Mutational analysis of a nanobody designed against glutaredoxin-2

The target was mitochondrial glutaredoxin-2 from Apocrita, a member of a family of small glutathione-dependent redox proteins. The site considered here was a largely polar surface formed by helices, strands and their adjoining loops.

Target sequence: MGSVSSTKRPIMPSTRDLVNELIAKDSIVIFSKTYCPYCTMAKKVFDSLKKTYTAVELDDREDAQEIQDVLGEITGARTVPRVFLNGECLGGGTDVKKLYENGELEKKF

Starting nanobody (VHH) sequence: QLQLVESGGGLVQAGGSMRLSCAASRNAADYLVGWHRQAPGKQRELVAKIFRSVTFYADSVKGRFTISRDNTKNTVYLQMNSLKVEDTAVYYCAASQLGGSDPYWGQGTQVTVSS

The two are predicted to dock like this:
């Protein structure tokens, strides 16, 4: 009886493959939850730049926690939003807004 | 330390074809590799990228350009067909680990499309 670990399962290769493929399918990909104000903040930055993006909404996915575990592994943070531009993680909503406001985001396209 | 070397550029007539190569100095099978281009006086722009079998193309090149990868040679190719004068640019290869920091860049190869 008893578990040596009560923590999360190992991240499955199929989930890593899924997340990597989602990041690769569009120039801008935002892992998001629909009710998250910081996710809305990130989306509004790209709307202001008239850039299209793919939002991967985690609210109702059965694999949401596994996806967030992969995001934590590859970026250092599992929270949403997790924003990717051409494979580079830009961070969360406040990071993206800061890049926009200081003119650095526009240089990354 | 990953080094990228582009080759295959040159002069080509409009309507012609050209293949660019991006050779990596070591195994880059798990890198996202992209081709970017910069025309004179313009900002650099993504043209195409590949991660394993997943590809993305800018709208301006869809149907004309094909990105592909040969992991046994650590090389990514950009096949450019139906070339237009507006495709004239320096083409750069870039490689990054997904979610990582700044990508590694090659030095670029000139593509000039004449009418």
């Amino acid at each position: 009886m008893g578990s040596v670990s009560s923590t999360k399962r190992p991240i499955m290769p199929s989930t890593r493959d899924l997340v990597n493929e989602l990041i690769a399918k569009d120039s801008i990909v935002i892992f998001s939850k629909t009710y998250c104000p910081y996710c809305t903040m990130a989306k509004k930055v790209f709307d202001s730049l008239k850039k299209t993006y793919t939002a991967v909404e985690l609210d109702d996915r059965e694999d949401a926690q596994e996806i967030q575990d992969v995001l934590g592994e590859i970026t250092g943070a599992r929270t949403v939003p997790r924003v990717f531009l051409n494979g580079e993680c830009l961070g969360g909503g406040t990071d993206v807004k800061k890049l926009y406001e200081n003119g650095e985001l526009e240089k990354k396209f | 330390q990953l080094q990228l070397v582009e080759s295959g550029g040159g002069l080509v007539q409009a309507g012609g074809s050209m293949r660019l190569s991006c050779a990596a100095s070591r195994n880059a099978a798990d890198y996202l590799v992209g081709w970017h281009r910069q025309a004179p006086g313009k900002q650099r722009e993504l043209v195409a990228k590949i991660f394993r079998s997943v590809t993305f193309y800018a709208d301006s090149v869809k149907g004309r350009f094909t990105i592909s990868r040969d992991n046994t040679k650590n090389t990514v190719y950009l096949q450019m067909n139906s070339l237009k004068v507006e495709d004239t640019a320096v083409y750069y290869c870039a490689a990054s680990q997904l979610g990582g920091s700044d990508p590694y860049w090659g030095q670029g190869t000139q593509v000039t499309v004449s009418s």

All structures and changes in binding were obtained by computational assessment of predicted interfaces, and none was measured. Residues were numbered sequentially along each chain, without an antibody numbering scheme. Each variant was compared with the parent sequence, meaning the best design up to that point. All mutations lay in the binder's complementarity-determining regions (CDRs).

The first variant combined R52Y and F56Y in CDR2 with G100S in CDR3. The starting nanobody could not be placed reliably on the target, so its residues had no assignable contacts. Introduced into this binder, the mutations were a predicted setback for binding. The variant's placement was also uncertain, and no single mutation could be blamed.

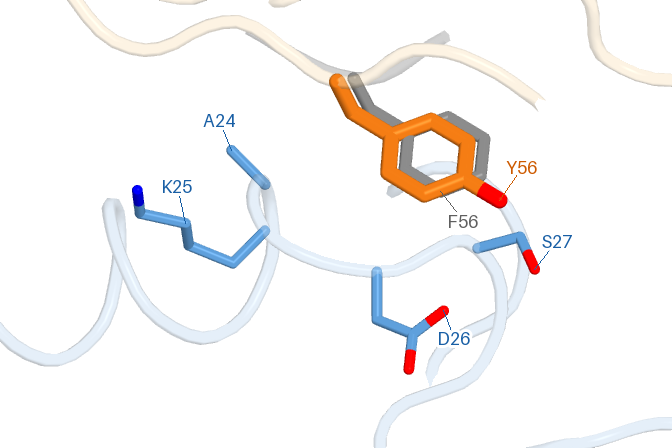
F56Y is shown with the old side chain in gray, the new one in orange and target residues Ala24, Lys25, Asp26 and Ser27 in blue. In every panel, a dashed line is a polar contact in that particular model; the text goes by what most predictions agree on, which may be fewer bonds.

G100S was then made alone, giving a small hydroxyl side chain to a CDR3 position with no known partner. The computed call was that binding went down. No dependable complex emerged, leaving the result without a structural explanation.

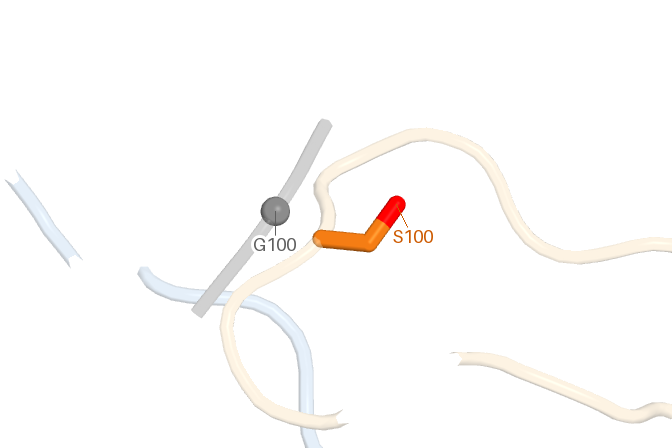
G100S is shown, with no target residue near enough to draw.

K49F in CDR2, with L98W and D102K in CDR3, added two aromatic side chains and reversed a charge in the starting sequence. The expectation from modelling was that this set weakened binding. Its orientation on the target remained unresolved, and the effects of bulk and charge could not be separated.

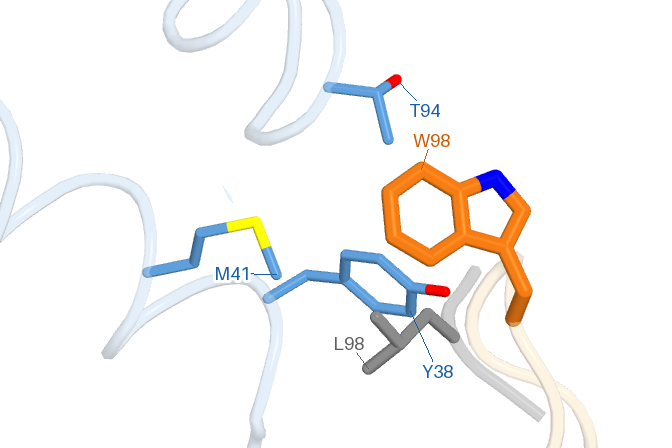
L98W is shown near target Tyr38, Met41 and Thr94, with the old binder superimposed on the new pose.

V54Y and F56K in CDR2 were combined with G99L in CDR3, enlarging two small residues and trading a ring for a positive charge. This variant's predicted affinity probably sank below that of the parent sequence. There were again no trustworthy contacts to interpret.

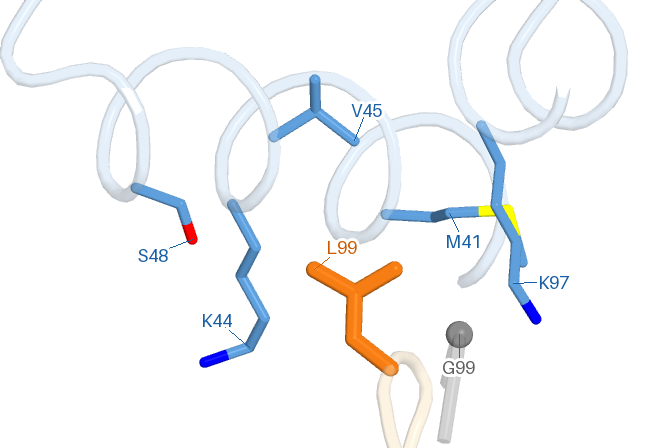
G99L is shown near target Met41, Lys44, Val45, Ser48 and Lys97, with the old binder superimposed on the new pose.

F56T and L98K replaced a hydrophobic residue in each of CDR2 and CDR3 with a polar or charged one. Per the model, the pair probably lowered affinity for the target. Loss of nonpolar surface may have mattered, although no binding mode was established. The starting design remained the parent sequence.

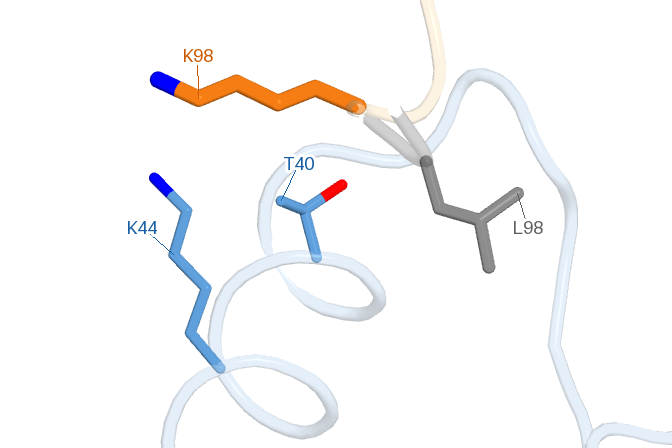
L98K is shown near target Thr40 and Lys44, with the old binder superimposed on the new pose.

F56Y was next made alone, adding a hydroxyl to a CDR2 ring whose contacts were undefined. In this binder, the mutation was a predicted improvement for binding. The nanobody now adopted a well-defined pose, with its Tyr56 lying against target Lys25 and Asp26. Tyrosine plausibly suited these charged residues because it offered a flat packing face with a polar edge. F56Y was carried forward, and its benefit had apparently been masked by the accompanying mutations in the first variant.

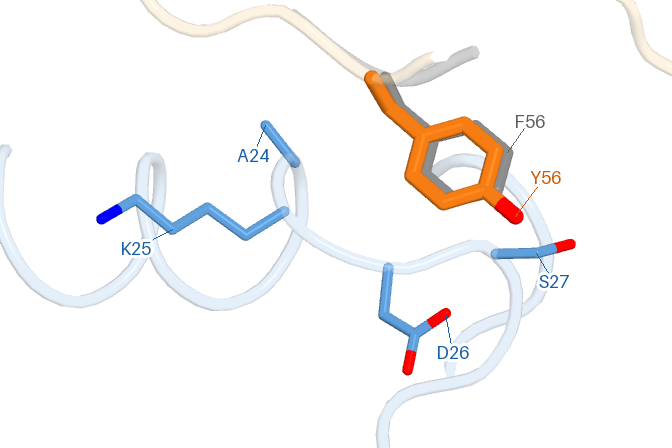
F56Y is shown with target Ala24, Lys25, Asp26 and Ser27.

S96D altered a CDR3 serine that grazed target Asn86. The modelled call was that binding fell sharply. The variant no longer had a reliable pose. A carboxylate here may have been costly to shield from water, or repelled by nearby target Glu88.

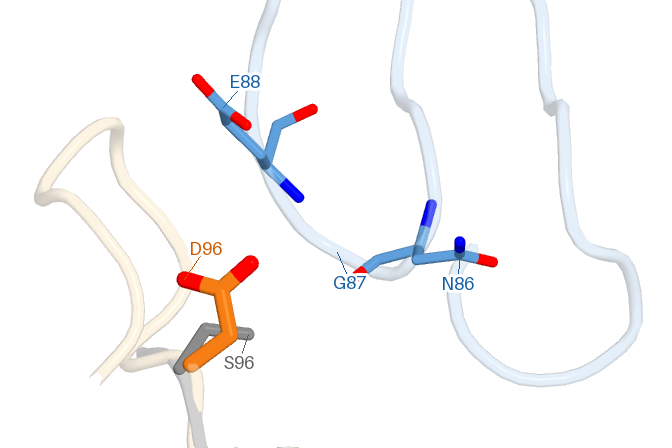
S96D is shown with target Asn86, Gly87 and Glu88, with the variant overlaid on the earlier design's pose.

V54A and Y56E changed two CDR2 residues. Binder Val54 had rested against target Glu21, Ala24 and Lys25, and binder Tyr56 against target Lys25 and Asp26. The pair was expected to weaken binding greatly, and the complex became uncertain. Both mutations removed packing surface, and glutamate would have brought a like charge toward target Asp26, but their individual shares were unknown.

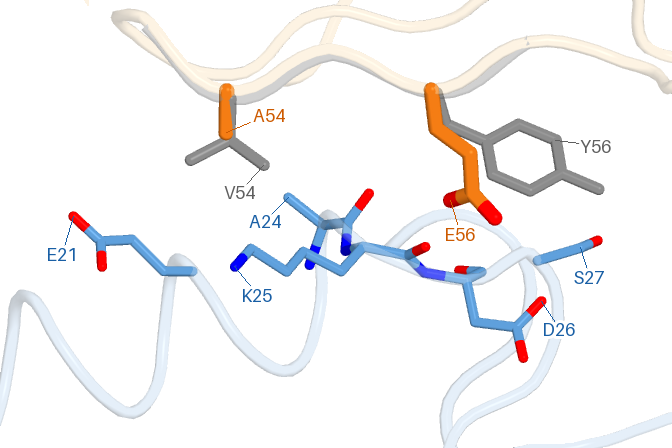
V54A and Y56E are shown with target Glu21, Ala24, Lys25, Asp26 and Ser27, with the variant overlaid on the earlier design's pose.

K49Q was paired with G99N. Binder Lys49 had contacted target Ala24 and hydrogen-bonded to the backbone of target Asp26, while binder Gly99 had shared a main-chain hydrogen bond with target Gly87. The variant's computed affinity probably sank far below that of the parent sequence, and no new contacts could be assigned. Glutamine may have lacked lysine's reach and charge, or asparagine may have disturbed the close backbone approach that glycine allowed.

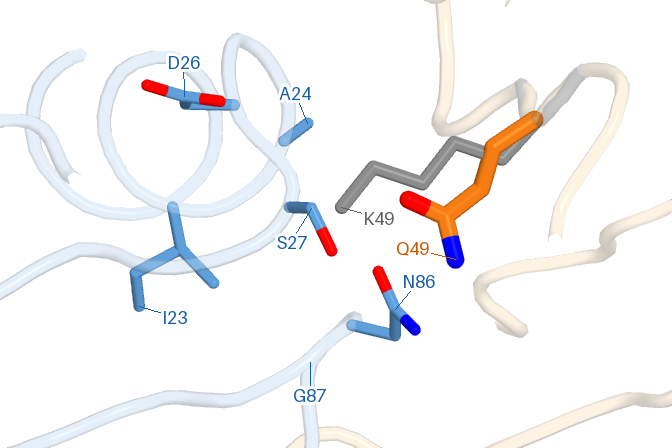
K49Q is shown with target Ile23, Ala24, Asp26, Ser27, Asn86 and Gly87, with the variant overlaid on the earlier design's pose.

R52Y replaced a CDR2 arginine that formed a salt bridge with target Asp17. According to the model, it probably lowered affinity by a large margin. The binder could no longer be positioned with confidence. Either loss of the positive charge or a poor fit of the rigid ring could have been responsible.

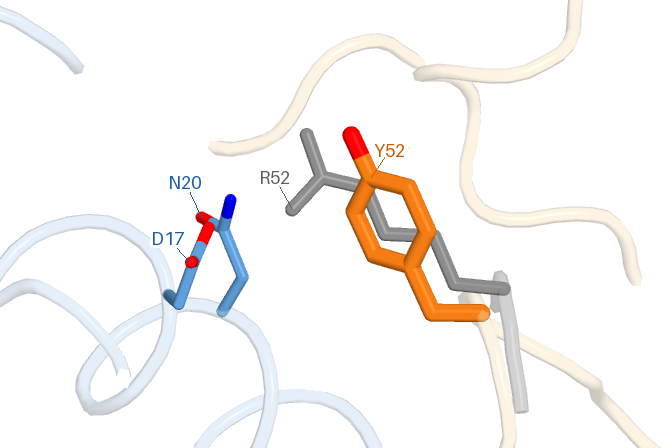
R52Y is shown with target Asp17 and Asn20.

Y31L in CDR1 was combined with Q97R in CDR3. Binder Tyr31 had no consistent target contact, and binder Gln97 only brushed target Gly87. Introduced together, the mutations were a predicted improvement, and both were retained. Binder Leu31 likewise found no steady partner, whereas binder Arg97 hydrogen-bonded to the backbone of target Ile74, a contact suited to its long side chain and multiple donors.

Elsewhere, binder Leu46 came against target Asn86, binder Lys49 gained a hydrogen bond to the backbone of target Ile23, and binder Tyr56 extended its packing to target Ser27. Binder Leu32 lost contact with target Ala24, and the salt bridge from binder Arg52 to target Asp17 disappeared. The gain may therefore have reflected a broader resettling of the interface, and neither mutation could be credited alone.

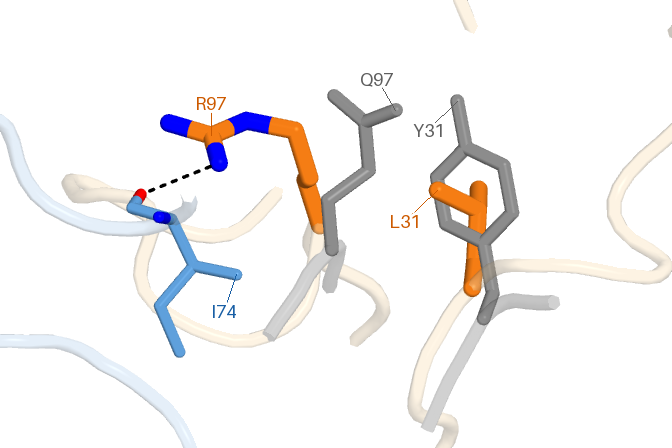
Q97R and Y31L are shown with target Ile74.

Y56E was next combined with D102Y. Binder Tyr56 had covered target Lys25, Asp26 and Ser27, while Asp102 in CDR3 had made a backbone hydrogen bond to target Glu88 despite their neighboring negative charges. The computed verdict was that binding dropped steeply, and no credible pose remained. Any relief of repulsion at position 102 was perhaps outweighed by loss of the ring at position 56, in line with the earlier variant containing Y56E.

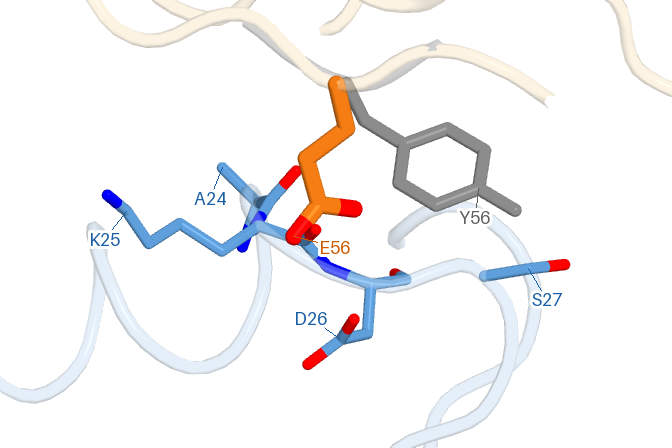
Y56E is shown with target Ala24, Lys25, Asp26 and Ser27, with the variant overlaid on the earlier design's pose.

K49E reversed the charge of the CDR2 lysine that touched target Ala24 and hydrogen-bonded to the backbones of target Ile23 and Asp26. The prediction was that it weakened binding severely, and the binding mode was no longer defined. Lysine can donate hydrogen bonds to backbone carbonyls whereas glutamate cannot, which offered a likely explanation. Repulsion from target Asp26 may have added to the cost.

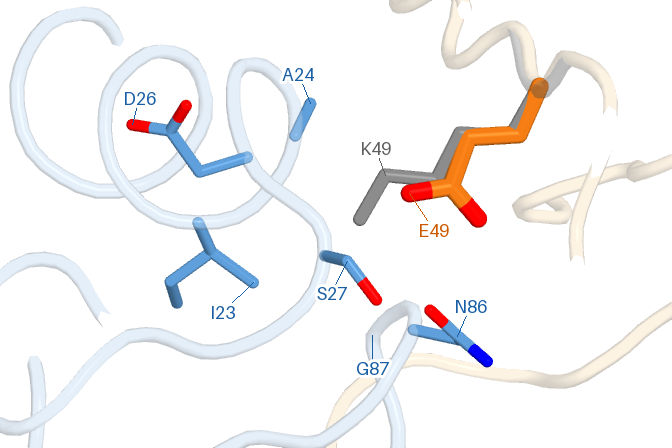
K49E is shown with target Ile23, Ala24, Asp26, Ser27, Asn86 and Gly87, with the variant overlaid on the earlier design's pose.

R52K changed the CDR2 arginine, which by then only skimmed target Asp17 and Asn20. The variant's modelled affinity probably stayed level with that of the parent sequence, which was kept. Binder Lys52 made no persistent contact. Arginine itself thus appeared dispensable in this background, and the contrast with R52Y suggested that a flexible, positive side chain was better tolerated than an aromatic one.

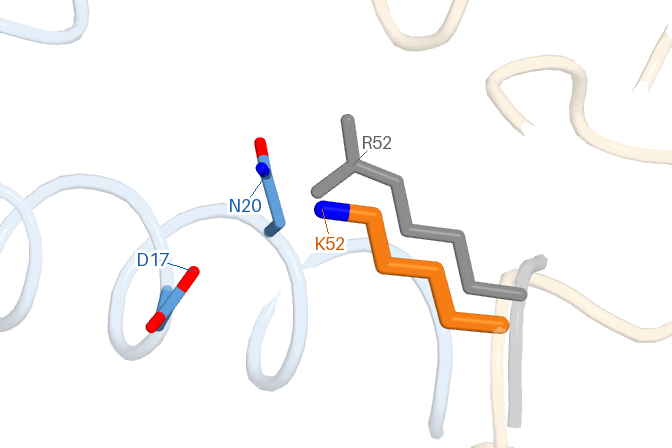
R52K is shown with target Asp17 and Asn20.

R52K was then combined with G100S and P103K in CDR3. Besides the light contacts of binder Arg52, the parent sequence had a main-chain hydrogen bond from its Gly100 to target Cys89 and a marginal contact from its Pro103 to target Glu88. Per the model, the combination probably boosted affinity, and all three mutations were carried forward.

Binder Lys52 again had no steady partner, binder Ser100 lightly touched target Gly87, Glu88 and Cys89, and binder Lys103 grazed target Asn86. The main-chain bond to target Cys89 passed to binder Gly99, while binder Arg97 lost its bond to target Ile74. Replacing a glycine and a proline changes the conformations open to a loop, so CDR3 may have settled more favorably along the target strand. G100S alone had been unfavorable in the starting design and P103K was never isolated, so the source of the gain stayed uncertain.

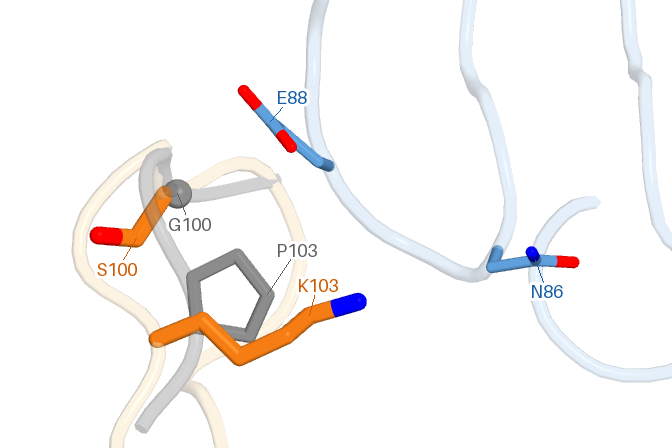
G100S and P103K are shown with target Asn86 and Glu88.

Y56T and S100Y removed a ring from CDR2 and added one to CDR3. Binder Tyr56 had lain across target Lys25 to Ser27, and binder Ser100 had sat loosely beside target Gly87 to Cys89. In this binder, the pair was a large predicted setback, with no dependable placement. Threonine was probably too small to replace the ring, although tyrosine at position 100 could also have crowded the neighboring backbone pairing.

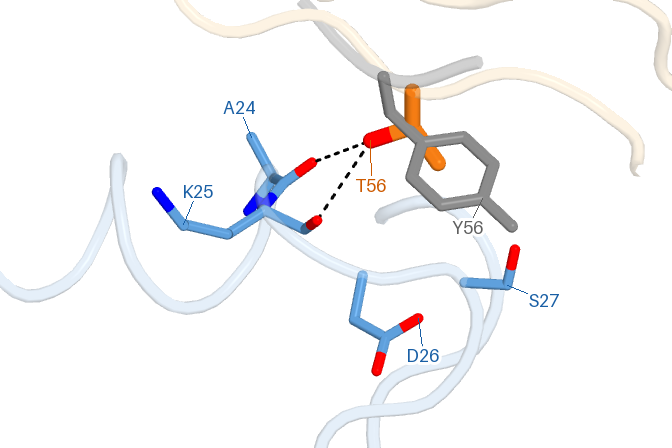
Y56T is shown with target Ala24, Lys25, Asp26 and Ser27.

F51Y in CDR2 was paired with D102F in CDR3. Binder Phe51 had rested on target Asn20 and Ala24, while binder Asp102 no longer had a stable contact. The computed call was that binding went up, and both mutations were kept. Binder Tyr51 preserved the ring's packing and added a hydrogen bond to target Asn20. Binder Phe102 just reached target Asn86, and binder Lys49 ceased to contact target Ala24. The new hydrogen bond and the removal of a negative charge from the vicinity of target Glu88 were both plausible contributors, but were not tested separately.

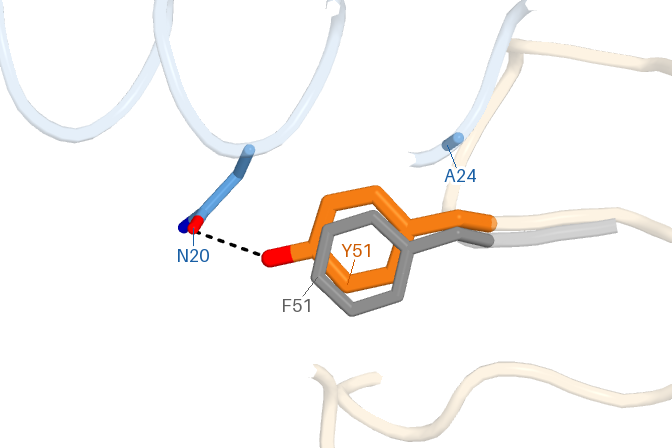
F51Y is shown with target Asn20 and Ala24.

This variant was the best design overall, carrying Y31L, F51Y, R52K, F56Y, Q97R, G100S, D102F and P103K. It was predicted to bind far better than the starting nanobody, through a confidently modelled interface.

Final sequence: QLQLVESGGGLVQAGGSMRLSCAASRNAADLLVGWHRQAPGKQRELVAKIYKSVTYYADSVKGRFTISRDNTKNTVYLQMNSLKVEDTAVYYCAASRLGSSFKYWGQGTQVTVSS

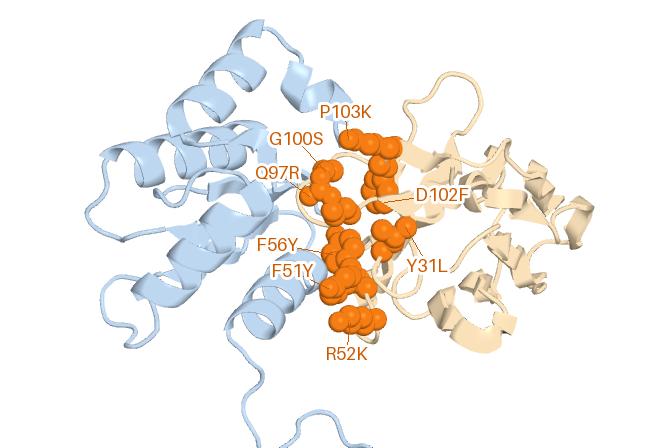
The final complex is shown with the target in pale blue, the binder in pale orange and side chains that differ from the start as orange spheres.

Taken together, the predictions favored a binder whose CDR2 covered target Asn20 to Ser27 with side chains able to pack against a polar surface. This meant tyrosine at position 56 over target Lys25 to Ser27, tyrosine at 51 hydrogen-bonding to target Asn20, a compact hydrophobic valine at 54 against the helix, and lysine at 49 as a donor to the backbone of target Asp26. In CDR3, the favored design kept Gly99 for main-chain pairing with target Gly87 and Cys89, with binder Leu98 against target Asn20 and binder Ser101 against target Glu88. Two unmutated framework residues completed the interface, Leu46 contacting target Asn86 and Gln43 bonding to the backbones of target Glu106 and Lys107.

The predictions disfavored acidic residues at binder positions 49 and 96 and tyrosine at 52, where arginine or lysine was tolerated. They also went against every variant that removed the ring at 56 or replaced binder Val54 or Gly99, although those changes were only examined alongside other mutations.